Sequence variants of a minibinder against a DUF2267 domain-containing protein

The target is a bacterial DUF2267 domain-containing protein.

Target sequence: MPVPAEYQRASDQFYDYLVDARDTAGFWSTHVTYTMTQGVFQVFRRRLSTKDAIAFAHVLPICLRALFVSDWDVDEEKKPFASLEEMTEEVKLLRNDHNFSTKTAIRDVAKALRRHVDEEAFDNLLAQLPEGAMEFWQS

Starting binder sequence: GDADRARLEEFLRNARKQLRYVLRLARENADRIDREEIDESIRRFERFIAELRAALANGDLDVPLYKRKLGEAFDYYYDRFSYLQ

The two are predicted to dock like this:
Amino acid sequence: MPVPAEYQRASDQFYDYLVDARDTAGFWSTHVTYTMTQGVFQVFRRRLSTKDAIAFAHVLPICLRALFVSDWDVDEEKKPFASLEEMTEEVKLLRNDHNFSTKTAIRDVAKALRRHVDEEAFDNLLAQLPEGAMEFWQS
Amino acid sequence: GDADRARLEEFLRNARKQLRYVLRLARENADRIDREEIDESIRRFERFIAELRAALANGDLDVPLYKRKLGEAFDYYYDRFSYLQ
Repeated sequence: MPVPAEYQRASDQFYDYLVDARDTAGFWSTHVTYTMTQGVFQVFRRRLSTKDAIAFAHVLPICLRALFVSDWDVDEEKKPFASLEEMTEEVKLLRNDHNFSTKTAIRDVAKALRRHVDEEAFDNLLAQLPEGAMEFWQS
Repeated sequence: GDADRARLEEFLRNARKQLRYVLRLARENADRIDREEIDESIRRFERFIAELRAALANGDLDVPLYKRKLGEAFDYYYDRFSYLQ
């Protein structure tokens, strides 16, 4: 069944990211990097208005955009940006009994993700978000 | 080396963590889960743990090998039970 080319390639591009993030973080499985990426997105998303979160999702590849908005309670309590150390602890506590995220989780996801987005567009978007957003994604 | 030993000890901790999770899900979802597949996943994690413990005791610090074996155990589980809570 024909679909636009970018949708036909979307799952392969997602796998390429997951492999890259796995290798960046030194993990043993792309399934671990899937849950780590979801946790990093959830922690970041809590710092954004719904409008800003949708704007951020727009600069992501298709499957990562879907992951970014999945399991999203848009009425969740928002939090201010904190230190990377504090926010990384939040990532580690999400679904703690099967979460393998490390103290470098945000840095590792940011480093891999930047290789899979238009980095200029990504930075231009981050500059429009609240203070702390650029630092969150600094690799 | 010391770094290789530390890395393998990390793999062992994480394998044990996943096994605890898999055992909990097997108990809590007994009537909704494929018993043969979950038992095989448990055996694979138990085998990995036993092999890695022996390797650590013998000084066989092959990080790439045990990274691959840990990945295979995780893939067996998540290919069949992915994101079951």

All structures and effects described here come from computation, and none is an experimental measurement.

The p.Lys17Asn+p.Gln18Tyr variant is predicted to bind far worse than the starting design. In binder helix 1, Lys17 hydrogen-bonds to the backbone of target Asn96 and Asn99 and lies against Asp97 and Phe100, whereas the shorter Asn17 makes no lasting contact. Tyr18 keeps the contact with target Phe100 and adds packing and a hydrogen bond with Trp28. These gains apparently fail to offset the losses, and the starting design remains the current lead.

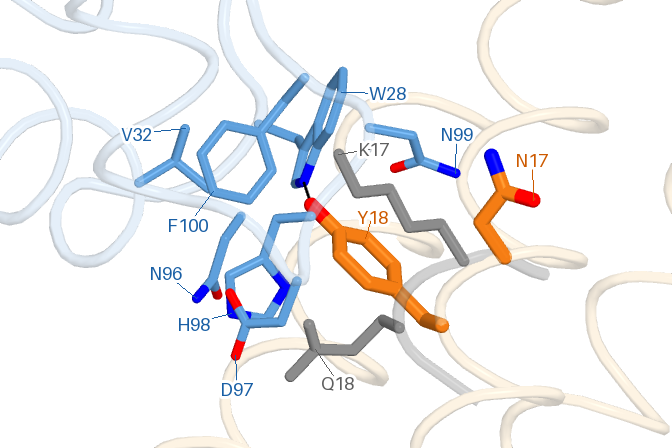
Edits p.Lys17Asn+p.Gln18Tyr near target Trp28 and the Asn96 to Phe100 loop, with old side chains in gray, new ones in orange and target residues in blue. The close-ups each come from a single predicted structure, whose polar contacts are dashed; the text goes by what most predictions agree on, which may be fewer bonds.

Once p.Asn14Ala+p.Arg24Lys is introduced, the modelled interaction strengthens. In helix 1, Ala14 sits against target Trp28 and Phe100 as asparagine did, and Lys24 keeps the salt bridge to target Asp97. A small, nonpolar, helix-favoring residue may suit those rings better than an amide, but the contacts are unchanged and neither edit is isolated. This variant becomes the current lead.

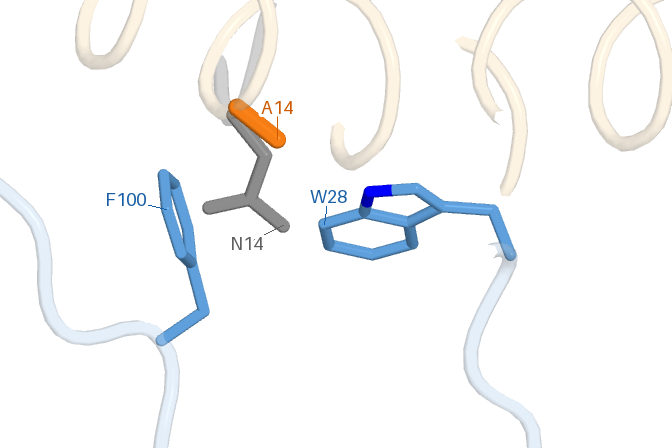
Edit p.Asn14Ala with target Trp28 and Phe100.

For p.Leu70Ala+p.Leu84Val, the likely result is a loss of predicted affinity. In binder helix 3, Ala70 still touches target Trp28 but offers less nonpolar surface than leucine, a possible cause. Val84 grazes target His98, where leucine had no stable contact, and binder Tyr78 gains a hydrogen bond to that histidine. Neither edit is kept.

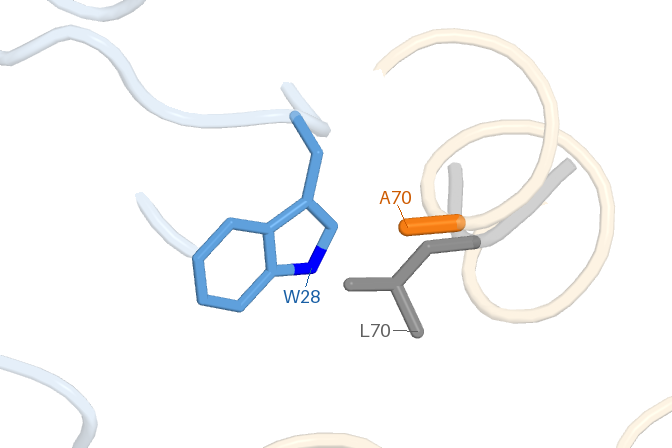
Edit p.Leu70Ala with target Trp28.

In the p.Tyr21Asn+p.Asp75Leu variant, the computed interaction is weakened. Asn21 in helix 1 stays against target Asp97 and His98 and adds a hydrogen bond to the Asp97 backbone, but lacks tyrosine's broad ring. In helix 3, Leu75 cannot form the aspartate's hydrogen bond to target Ser29 and only brushes His31. Either loss could matter, and both edits are dropped.

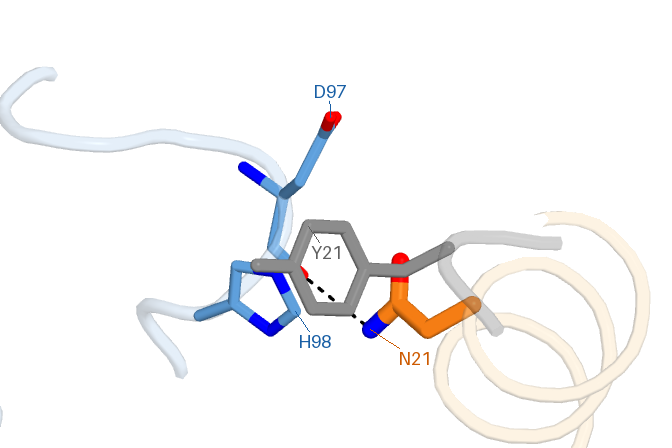
Edit p.Tyr21Asn with target Asp97 and His98.

Set against the current lead, p.Leu70Met is about equal in predicted binding. Methionine rests on target Trp28 as leucine does, suggesting that either medium-sized nonpolar side chain serves. Leu70 is retained.

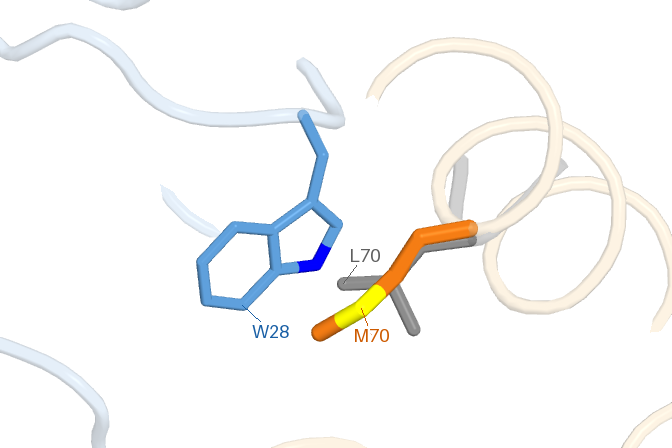
Edit p.Leu70Met with target Trp28.

The predicted binding outlook for p.Leu84Gln is neutral. Leu84, at the end of helix 3, has no persistent target contact, and glutamine only skims target His98. The position appears peripheral, and the edit is not adopted.

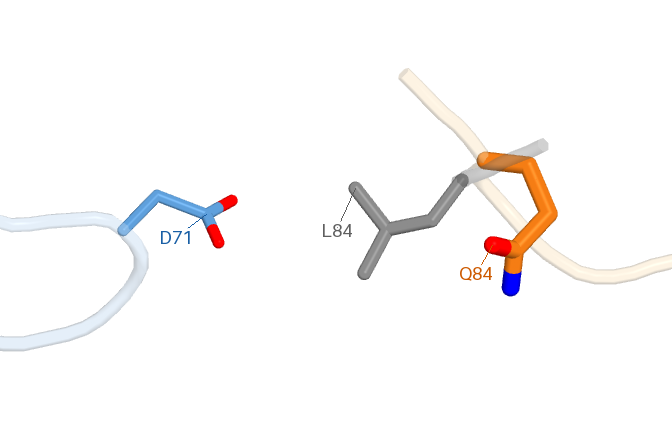
Edit p.Leu84Gln with target Asp71.

The p.Leu25Val+p.Gln85Asp variant is predicted to bind better. Position 25 in helix 1 has no regular target contact with either side chain. At the binder's C-terminus, Asp85 lightly touches target His98, where glutamine had no settled partner. A negative charge may suit this region, which includes target Arg95, but so faint a contact does not explain the gain. Both edits enter the current lead.

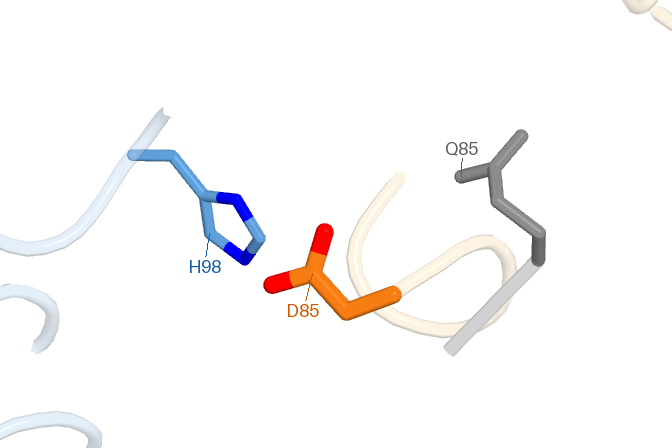
Edit p.Gln85Asp with target His98, the old binder being superimposed on the new pose.

With p.Ala14Leu in place, the modelled interaction is undermined. Leucine still meets target Trp28 and Phe100, but binder Phe11, Lys17 and Phe74 lose contact with target Trp28, Asp97 and Ser29, respectively. The larger side chain probably crowds a tight space and holds its neighbors away from the target. Ala14 stays.

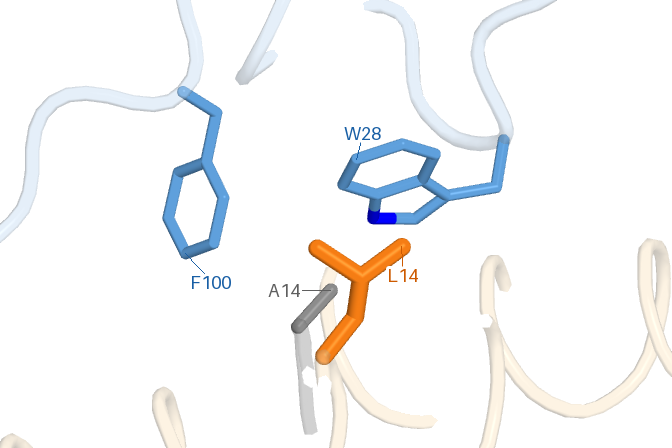
Edit p.Ala14Leu with target Trp28 and Phe100.

The calculations for p.Lys17Ser+p.Asp85Glu point to a loss in affinity. Ser17 touches only target Phe100, giving up lysine's contact with Asp97 and its hydrogen bonds to the Asn96 and Asn99 backbone. Glu85 forms a salt bridge with target Arg95, ordinarily a favorable addition, so shortening residue 17 is the more plausible cause. Neither edit is carried forward.

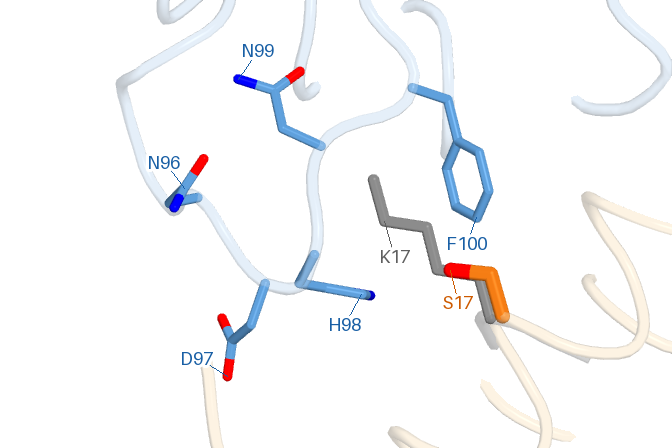
Edit p.Lys17Ser with the target loop from Asn96 to Phe100.

In the p.Gln18Met variant, the predicted interaction is strengthened. Gln18 only grazes target His98 and Phe100 in the current lead, whereas methionine settles against Phe100, a natural partner for a flexible nonpolar chain. Binder Asp85 also engages more fully, gaining packing and a salt bridge with target Arg95 and a hydrogen bond to His98. The benefit may therefore be partly indirect. This variant becomes the current lead.

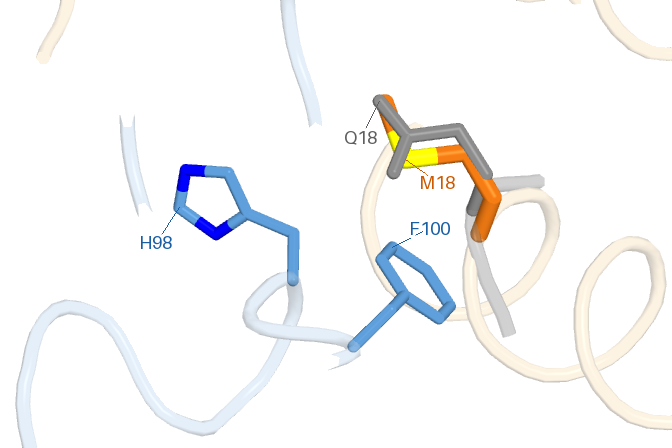
Edit p.Gln18Met with target His98 and Phe100.

Compared with the current lead, p.Phe11Val+p.Asp85Leu is far inferior in computed binding. Val11 in helix 1 loses phenylalanine's contact with target Trp28, and the uncharged Leu85 loses all of the aspartate's interactions with target Arg95 and His98. A new hydrogen bond from binder Lys67 to the target Gly26 backbone does not appear to compensate. Both edits are discarded.

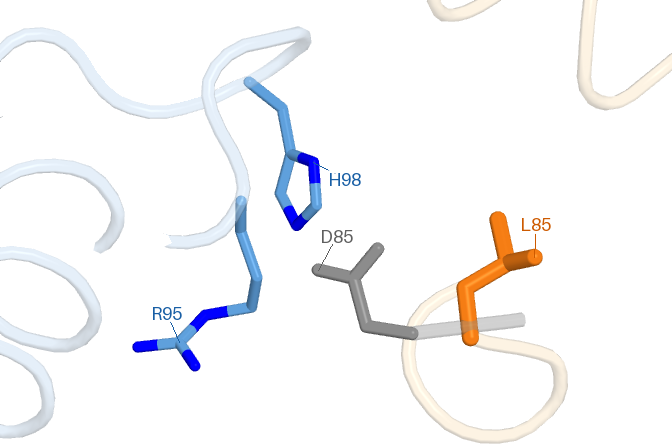
Edit p.Asp85Leu with target Arg95 and His98.

For p.Phe74Trp+p.Asp85Pro, the predicted binding outlook is negative. Trp74 in helix 3 contacts the same target residues as phenylalanine: Trp28, Ser29, Val32 and Phe100. Pro85 forfeits the salt bridge to target Arg95 and the hydrogen bond to His98, which it now scarcely reaches. That loss could explain the result, although the bulkier ring at 74 may contribute. The current lead stands.

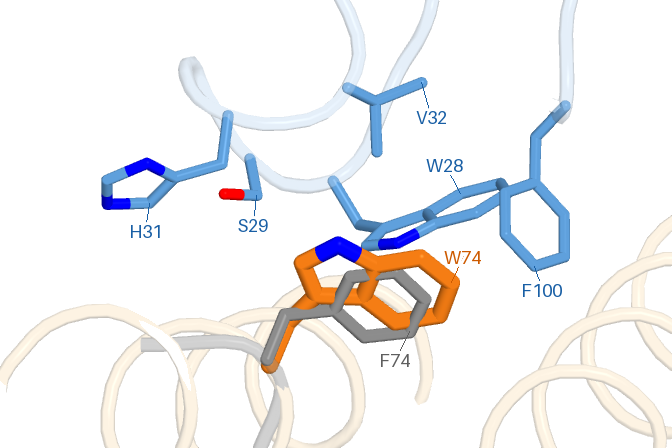
Edit p.Phe74Trp with target Trp28, Ser29, His31, Val32 and Phe100.

The p.Phe11Tyr+p.Phe74Leu variant is predicted to bind about as well as the current lead. Tyr11 preserves the packing against target Trp28, while Leu74 keeps Trp28 and Ser29 but no longer reaches Val32 or Phe100. Binder Arg7 loses its hydrogen bond to the target Gly26 backbone. New contacts from binder Tyr78 to target His98 and from binder Asp79 to target His31 may balance these losses. The edits are not adopted.

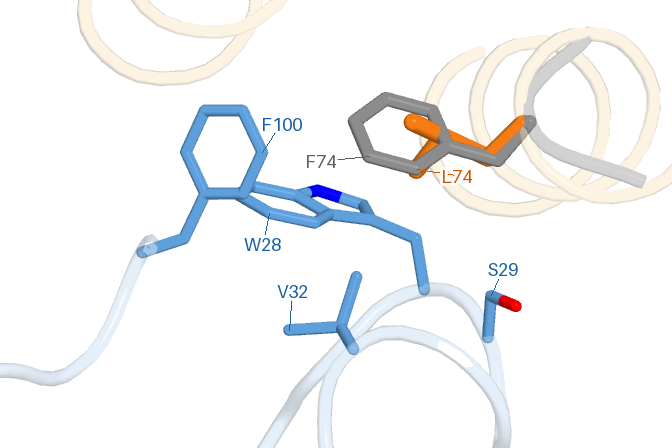
Edit p.Phe74Leu with target Trp28, Ser29, Val32 and Phe100.

Once p.Lys17Tyr+p.Lys67Met is introduced, the modelled interaction is severely weakened. Tyr17 lies against target Asp97, His98 and Phe100 and hydrogen-bonds to the backbone of His98 and Asn99, rather than Asn96 and Asn99. Met67 in helix 3 keeps lysine's contact with target Trp28, and binder Asp85 stops packing against target Arg95. Lysine's charge and flexibility may suit the loop's backbone oxygens better than a rigid ring, but both edits remove a positive charge and their effects cannot be separated. Both lysines are kept.

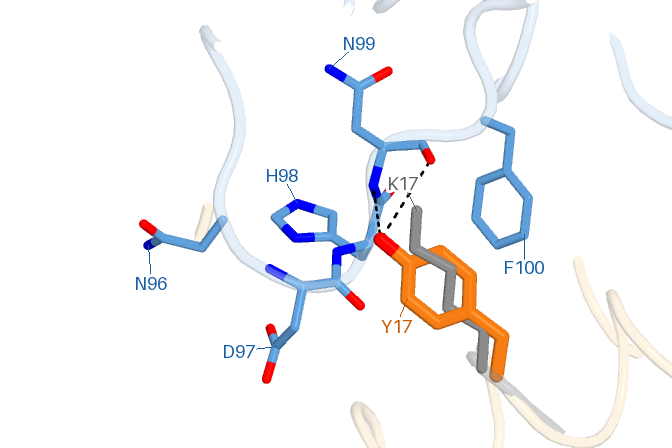
Edit p.Lys17Tyr with the target loop from Asn96 to Phe100.

The expected effect of p.Gly71Trp is a drop in affinity. Gly71 in helix 3 makes only marginal contact with target Trp28, whereas tryptophan presses against both Trp28 and Ser29. However, binder Asp85 loses its packing and salt bridge with target Arg95, suggesting that the added bulk shifts the binder at the expense of a distant contact. Gly71 is retained.

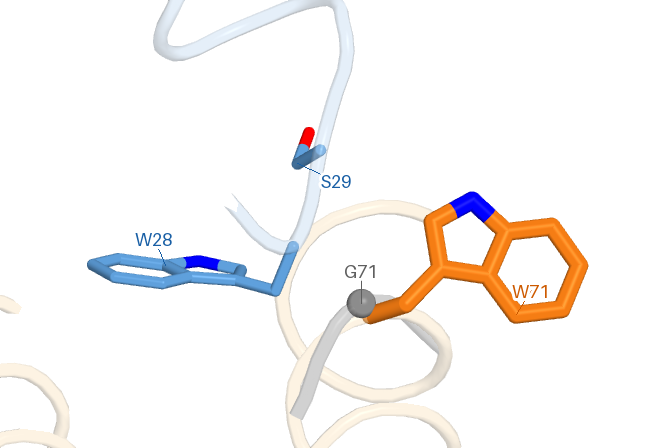
Edit p.Gly71Trp with target Trp28 and Ser29.

In the p.Phe11Tyr+p.Phe74Tyr variant, the computed interaction is greatly weakened. Both tyrosines keep the contacts of the phenylalanines they replace, but binder Met18 leaves target Phe100, and binder Arg7 again loses its bond to target Gly26. The earlier variant pairing Tyr11 with Leu74 is neutral, which implicates Tyr74, at least alongside Tyr11. Its hydroxyl may be poorly accommodated among target Trp28, Val32 and Phe100. Neither edit is kept.

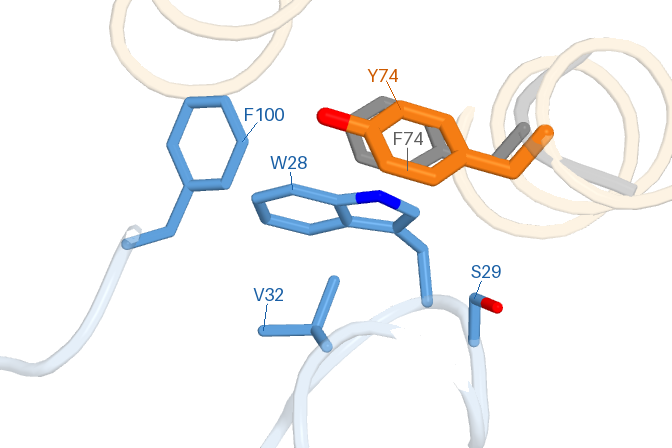
Edit p.Phe74Tyr with target Trp28, Ser29, Val32 and Phe100.

Measured against the current lead in the model, p.Tyr21Met binds far more weakly. Methionine still touches target Asp97 and His98, while binder Asp85 loses its packing against His98. These modest changes do not fully explain so large a drop. Together with the Asn21 variant, the result suggests that tyrosine's flat ring supports this part of the loop particularly well. Tyr21 stays.

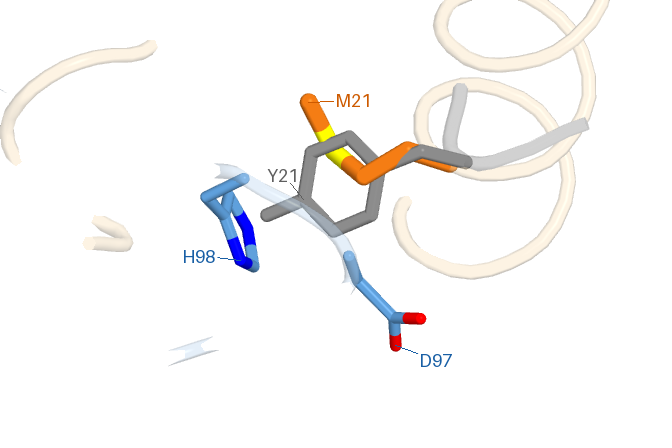
Edit p.Tyr21Met with target Asp97 and His98.

For p.Arg7Gln+p.Leu70Val, the predicted binding outlook is neutral. Gln7 in helix 1 loses arginine's hydrogen bond to the target Gly26 backbone, Val70 maintains the contact with target Trp28, and binder Phe74 parts from target Ser29. The Gly26 bond thus seems dispensable, and valine appears large enough at 70. The current lead is unchanged.

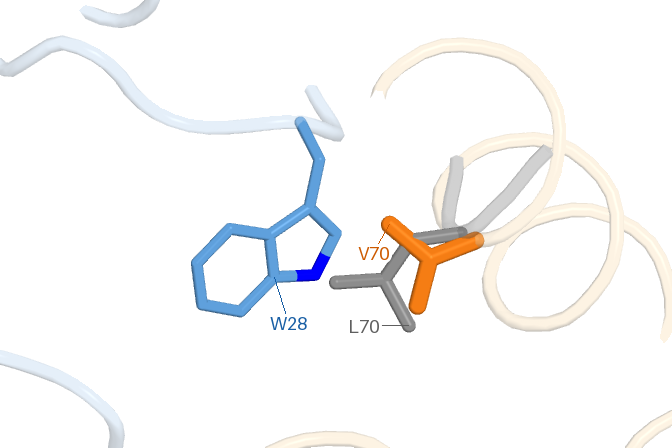
Edit p.Leu70Val with target Trp28.

The p.Phe11Ile variant is predicted to bind about the same. Isoleucine gives up the contact with target Trp28, as does binder Lys67, yet there is no clear penalty. This suggests that the large drop with p.Phe11Val+p.Asp85Leu owes more to the loss of Asp85. The edit is not adopted.

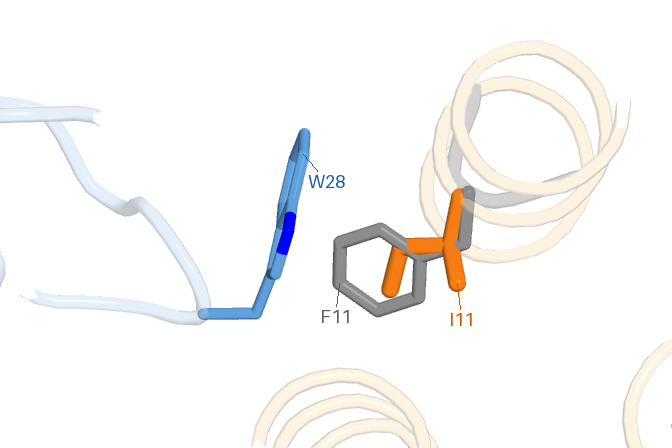
Edit p.Phe11Ile with target Trp28.

The best design overall carries p.Asn14Ala+p.Gln18Met+p.Arg24Lys+p.Leu25Val+p.Gln85Asp. It is predicted to bind far better than the starting design, and its interface is modelled with confidence.

Final binder sequence: GDADRARLEEFLRAARKMLRYVLKVARENADRIDREEIDESIRRFERFIAELRAALANGDLDVPLYKRKLGEAFDYYYDRFSYLD

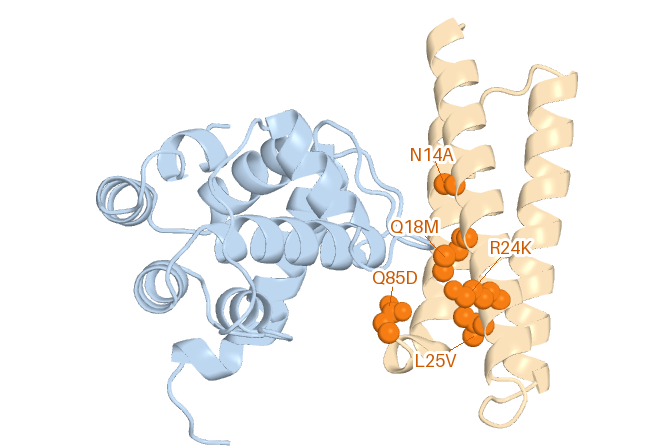
The final complex, with the target in pale blue, the binder in pale orange and side chains that differ from the start as orange spheres.

Against this target, the predictions favor a closely fitted nonpolar surface over Trp28, Val32 and Phe100. On the binder, this means a small residue at 14, methionine at 18, a medium-sized nonpolar residue at 70 and glycine rather than tryptophan at 71. Phenylalanine suits position 74, where leucine is also tolerated alongside Tyr11. Binder positions 7, 11 and 84 appear more permissive.

Along the target loop from Arg95 to Phe100, the predictions favor binder Lys17 for the backbone hydrogen bonds, Tyr21 against Asp97 and His98, a positive residue at 24 for Asp97, and Asp85 for Arg95 and His98. The evidence for Lys17, Lys24 and Asp85 comes from paired edits and is correspondingly less direct. The changes to avoid are added bulk at 14 or 71, tyrosine at 74, replacement of Lys17 or Tyr21, and a nonpolar residue at 85. New local contacts are not enough to raise predicted affinity when they cost the binder its hold on this loop.